The starting design is a nanobody (VHH) that sits against strands and neighbouring loops of a bacterial VOC domain-containing protein. Every verdict on binding here comes from a prediction of the interface, and the structures too are computed, not measured.

Target sequence: MSSYIPKGFQAITPYFMVHDADAFLDFLCAAFGAEEISAHREEDRLVHAELRVFGSVIEVGQPKGEFTATRVNLHVYVAQPEDVVDQALRAGATLLYPVTEHEYGEKSGGIADAFGNQWYIACVTDHHKRSIS

Starting nanobody: QVQLVESGGGSVQPGGSLRLSCVVSGYTSNIFYIGWFRQVPGKGLEWVSGIDRKDGSPYYADSVKGRFTISQDNAKNTVYLQMNSLKPEDTAMYYCAAVSYVKGSPFPEMYWGKGTQVTVSS

Here is the predicted structure of the unmutated complex.
């Protein structure tokens, strides 16, 4: 356990800046079974939230003023990509492409949410083709 | 690149039919999926149908299943969307998109056509 990383966090934490942040939290919970860890609001604006999604922590905030929301592309490893994609579609995501086995030893499906993010939901199918080690 | 050109849009009455075409050109050997999407102004993009380029398996959104049929002609690098029993809610700009492997990357690239308008009204 590293003393410089808060308990339950990892060294790199995705941070989503989303204009309709409350709707995004609802989407994360419905699509991915996200667990809200904490949320801080000022005058109904989500200043900062932390959620656990597939065992990893992510952060969400609602931008203020003129700065633009962020858009994130995420490569997400799960045991059953087909089930995750199906649940995300029921929660309002749109399909980019169905779960497909690729020549590089992985299957993945692509989805887009209503907030400008793209999620590539994957599972390794051949560790030898996909290995970095 | 990859270029996609849609055609076959137009105006029809409810219950009518249209056949959309998507002609794909350029470096097509890495394309593994072609999808049809639609968008009503002021609303988000909606996936409609698609086809796996490797095995030809078709996919349909629930809202169009049984009314729309996707097919491909590999000799012409063309994907077709046959739209039957059209309803006013099918009115939208229809786009085709190709999803392509990128060498050395698990992130595919998507290439989009400019769209063809479908209008269903009396």

Numbering runs sequentially along each chain, without an antibody scheme. In CDR1, binder F32 lies against target Y97, T100 and H102, and binder Y33 against target Y97 and P98. Binder Y59 of CDR2 also meets P98, while framework residues F37 and W47 cover target L96 and L95, respectively. CDR3 stretches across target H75, L96, Y97, H102, Y104 and Y120. Each trial changes the incumbent, meaning the best design so far.

Trial 1 combines V99T and M110R and scores far below the starting design. Binder V99 normally rests on target Y97, and binder M110 on target L96, but the variant cannot be placed with confidence. Making two hydrophobic contacts more polar is a plausible cause, though the substitutions cannot be judged separately.

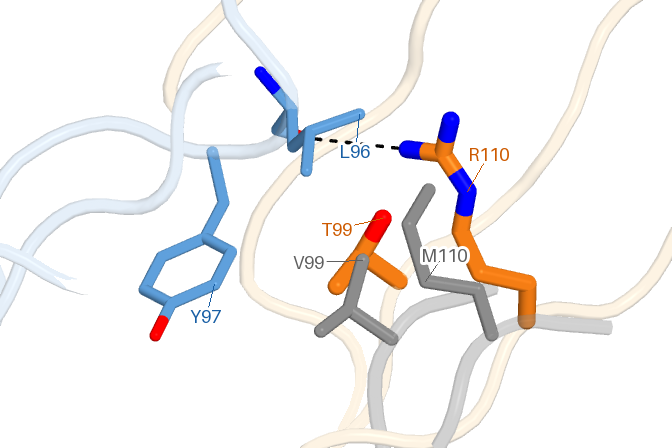
V99T and M110R near target L96 and Y97, with old side chains in gray, new ones in orange and target residues in blue. These views use one predicted model apiece and draw its polar contacts as dashes; only those that persist from model to model count as bonds in the text.

Trial 2, Y101D, outperforms the starting design in silico and becomes the incumbent. The tyrosine hydrogen-bonds to target H102 and leans against both H102 and Y104, whereas aspartate keeps only the hydrogen bond. A compact carboxylate may partner the histidine well enough to outweigh the lost packing.

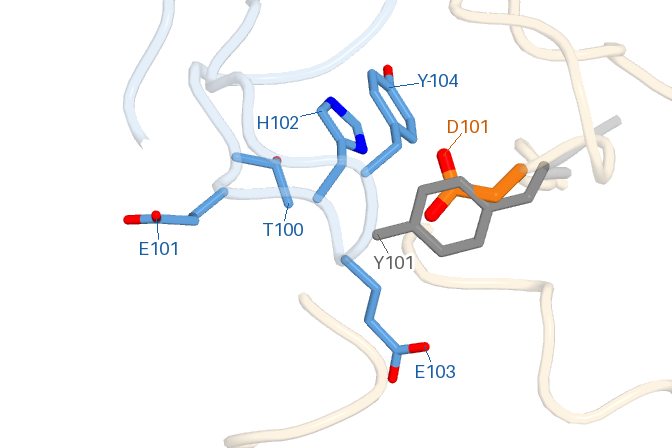
Y101D beside target H102 and Y104.

In trial 3, Y33D scores below the incumbent. The tyrosine spans target Y97 and P98, but aspartate reaches only Y97. Aromatic rings fit well against proline, so a short, charged side chain probably covers this patch poorly.

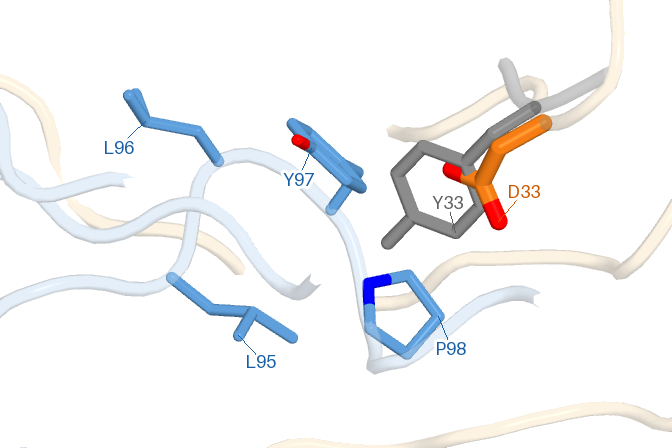
Y33D facing target Y97 and P98.

Trial 4 pairs Y33S with G104R and underperforms heavily in silico. Serine only grazes target Y97 and P98. Binder G104 has a faint contact with target I132, while the arginine finds no lasting partner. The backbone hydrogen bond from binder P106 to target Y104 also disappears, suggesting a disturbed CDR3 in addition to the missing ring.

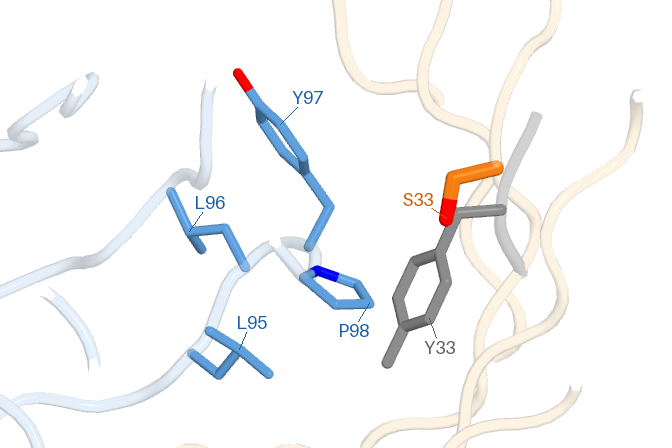
Y33S with target L96, Y97 and P98.

With P108Y alone, trial 5 scores far below the incumbent. The proline nestles against target Y97 and Y120, and with tyrosine there the prediction settles on no reliable arrangement. Proline is compact and restricts the backbone, and either property could be what this position needs.

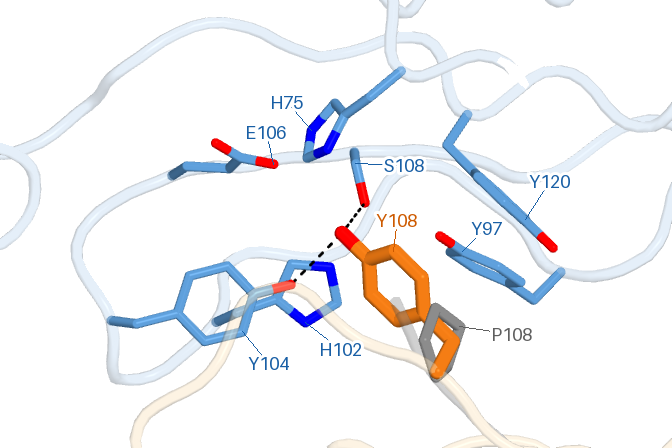
P108Y among target residues including Y97 and Y120.

Trial 6 introduces D101Q, F107L and P108F, and underperforms by a wide margin in silico. Glutamine touches target H102 and Y104 but lacks the aspartate's hydrogen bond. Binder F107 lies against target H75 and Y120, whereas leucine holds no consistent contact. Binder F108 still reaches target Y97 and Y120, so a large ring can be placed here, perhaps at its neighbour's expense.

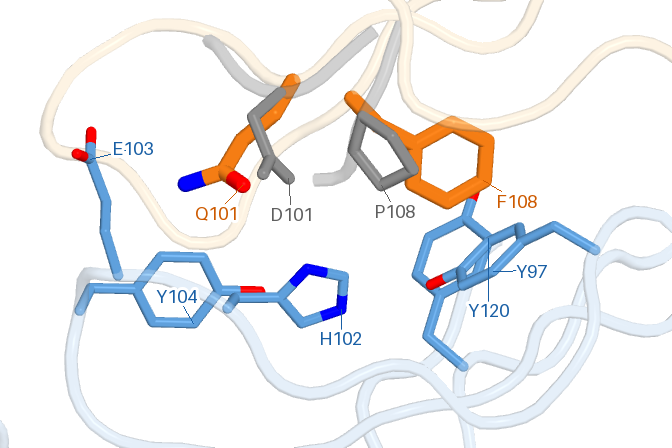
D101Q and P108F near target Y97, H102, Y104 and Y120.

Y33D and D101L make up trial 7, which scores below the incumbent. Binder D33 again misses target P98, and leucine trades the hydrogen bond to target H102 for packing against H102 and Y104. Binder F107 also loses target H75. Because Y33D is unfavorable on its own, the leucine's share is uncertain.

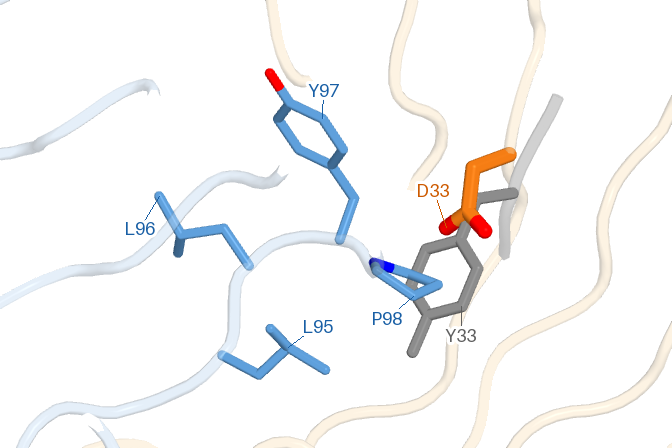
Y33D alongside the target stretch from L95 to P98.

Trial 8, G104D with P108Y, scores far below the incumbent. The glycine's light touch on target I132 and the proline's seat on target Y97 and Y120 give way to a complex too uncertain to interpret. P108Y alone does the same, so this says little about G104D.

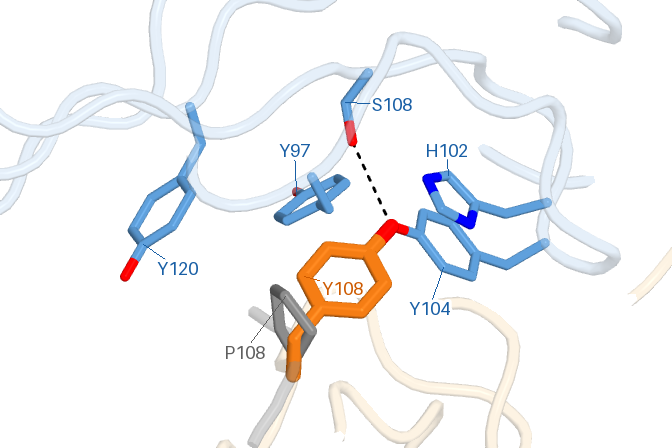
P108Y with target Y97, H102, Y104 and Y120.

In trial 9, R53I, D101E and M110R together underperform in silico. Binder position 53 has no stable contact before or after. Glutamate keeps the hydrogen bond to target H102 and adds packing there, arginine still lies along target L96, and binder Y33 now reaches L96 too. However, binder P106 loses its backbone hydrogen bond to target Y104. That loss, or a charge placed beside leucine, may outweigh the added contacts.

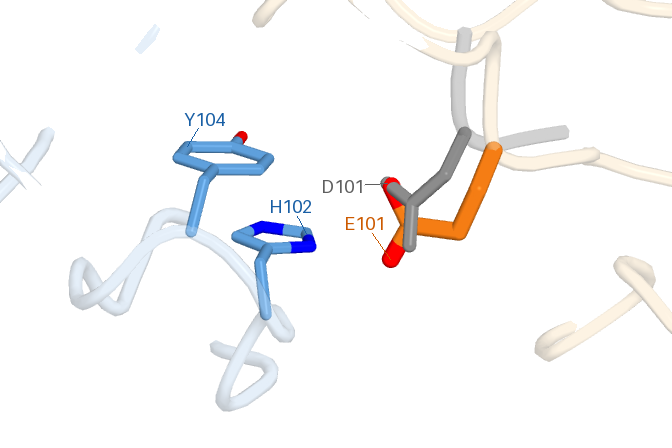
D101E next to target H102 and Y104.

Trial 10 brings Y33D, F107E and P108D, and the result scores far below the incumbent. The original side chains cover target H75, Y97, P98 and Y120, while the variant has no dependable placement. Burying carboxylates against this ring-rich surface would strip them of water, probably with little compensation.

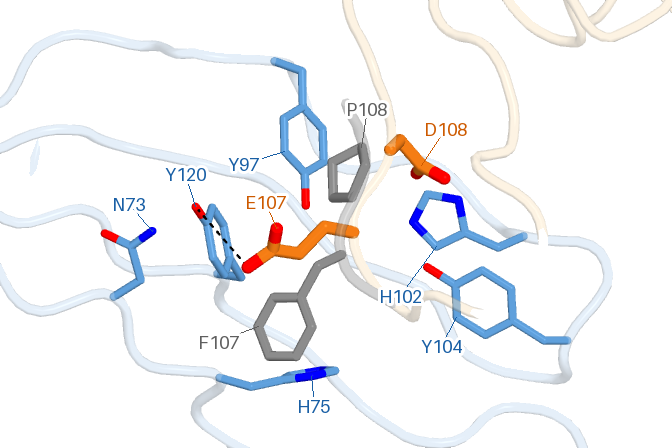
F107E and P108D near target H75, Y97 and Y120.

D101Y and G104L, in trial 11, underperform the incumbent in silico. The restored tyrosine rests on target H102 but hydrogen-bonds to the backbone of target E101 instead. Leucine loses the glycine's slight contact with target I132 and gains nothing steady. The outcome agrees with the preference for aspartate in trial 2, although G104L may contribute.

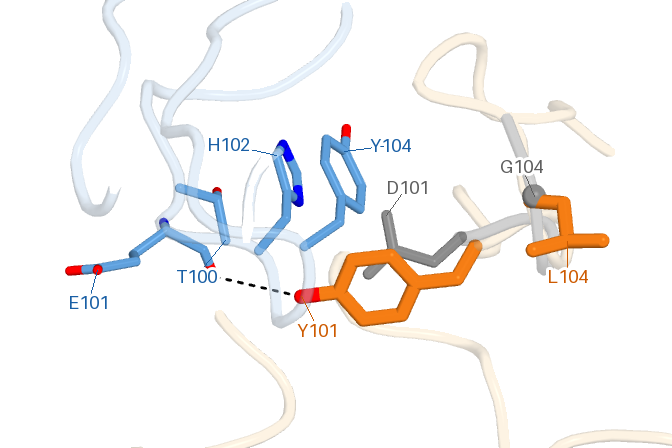
D101Y and G104L with target E101, H102 and Y104.

Trial 12 joins Y33D, K54N and Y59W and scores far below the incumbent. Binder D33 keeps only target Y97, binder position 54 stays out of steady contact, and tryptophan meets target P98 as the tyrosine does. Binder P106 no longer packs against target Y104. The drop exceeds that for Y33D alone, suggesting a further cost from one or both of the other substitutions.

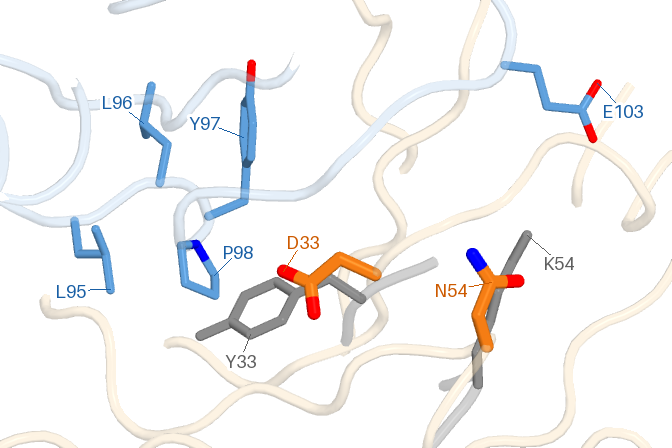
Y33D and K54N with target Y97, P98 and E103.

Trial 13 combines F107V and M110I and scores above the incumbent, so both are carried forward with Y101D. Valine preserves the contacts with target H75 and Y120, isoleucine preserves the one with target L96, and binder P106 gains target R130. These β-branched residues may help the loop settle while keeping it hydrophobic, but neither can be credited alone.

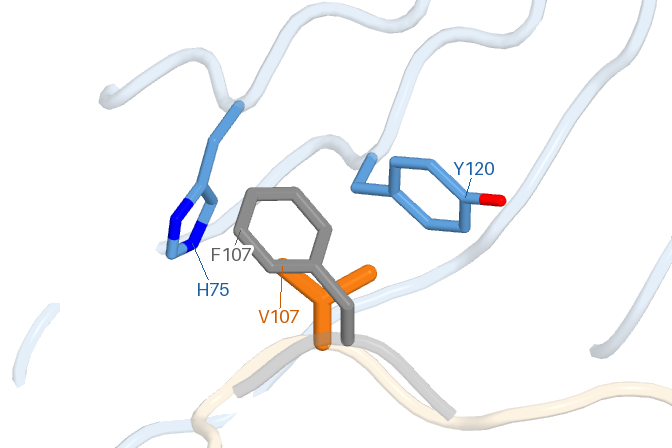
F107V against target H75 and Y120.

With D52L, Y59D and P106Y, trial 14 outperforms the incumbent in silico and replaces it. Binder position 52, previously without a stable partner, now brushes target P98 and T100, while binder position 59 gives up P98. Binder Y106 loses the proline's contact with target H75 but retains the packing against target Y104 and R130 and the backbone hydrogen bond to Y104. The contacts do not clearly explain the gain.

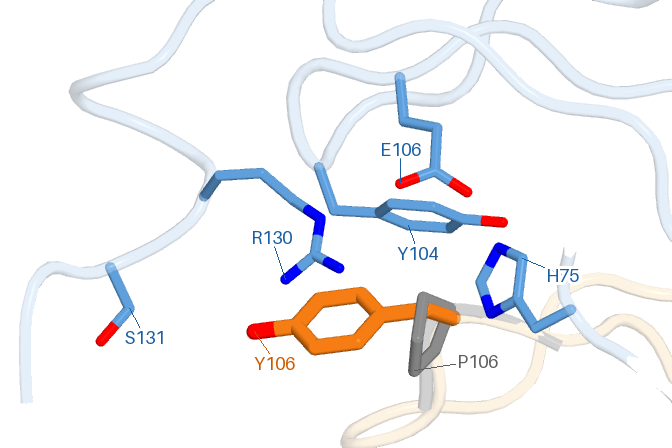
P106Y near target H75, Y104 and R130.

Trial 15 makes the substitutions Y33L, Y106F and V107I, and scores below the incumbent. Binder L33 keeps target P98 but loses Y97, and binder I107 keeps target Y120 but loses H75. Phenylalanine retains the contacts of binder Y106 and adds target H75, while binder P108 regains target Y120. Narrower coverage at positions 33 and 107 may be responsible, though no substitution is isolated.

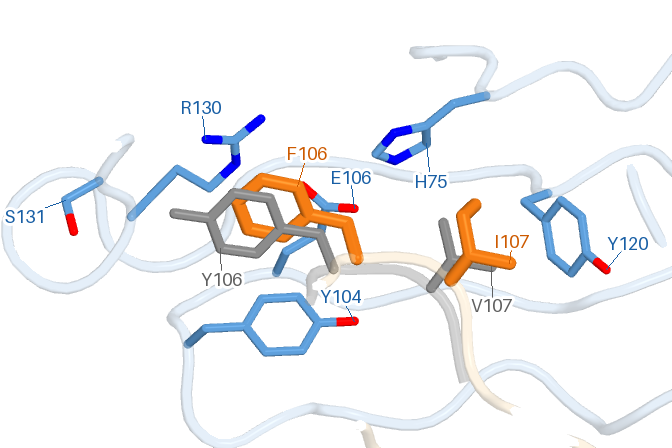
Y106F and V107I with target H75, Y104, Y120 and R130.

The best design overall comes from trial 14. It carries D52L, Y59D, Y101D, P106Y, F107V and M110I, scores far above the start, and has a confidently predicted interface.

Final nanobody: QVQLVESGGGSVQPGGSLRLSCVVSGYTSNIFYIGWFRQVPGKGLEWVSGILRKDGSPDYADSVKGRFTISQDNAKNTVYLQMNSLKPEDTAMYYCAAVSDVKGSYVPEIYWGKGTQVTVSS

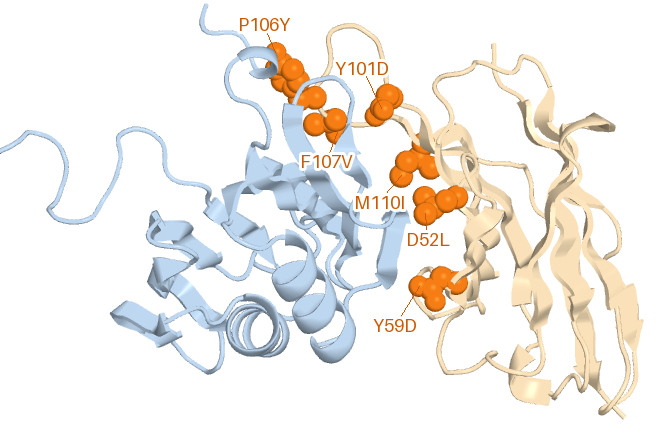
The final complex, with the target in pale blue, the binder in pale orange and side chains that differ from the start as orange spheres.

Against this target, the predictions favor aromatic and hydrophobic cover over the stretch from L95 to P98, supplied by binder F32, Y33, F37, W47, V99 and I110. Tyrosine at binder position 33 spans target Y97 and P98, and every variant that replaces it underperforms.

In CDR3, they favor aspartate at 101, hydrogen-bonded to target H102, and a residue at 106 that keeps the backbone hydrogen bond to target Y104 while reaching target R130. Binder position 107 suits a hydrophobic side chain touching both target H75 and Y120, with valine doing best in the company of I110, and binder position 108 is best left as proline.

The predictions argue most directly against aspartate at binder position 33 and tyrosine at 108. Replacing binder G104 or putting charge at 107, 108 or 110 also looks unfavorable, though that evidence comes only from combined substitutions.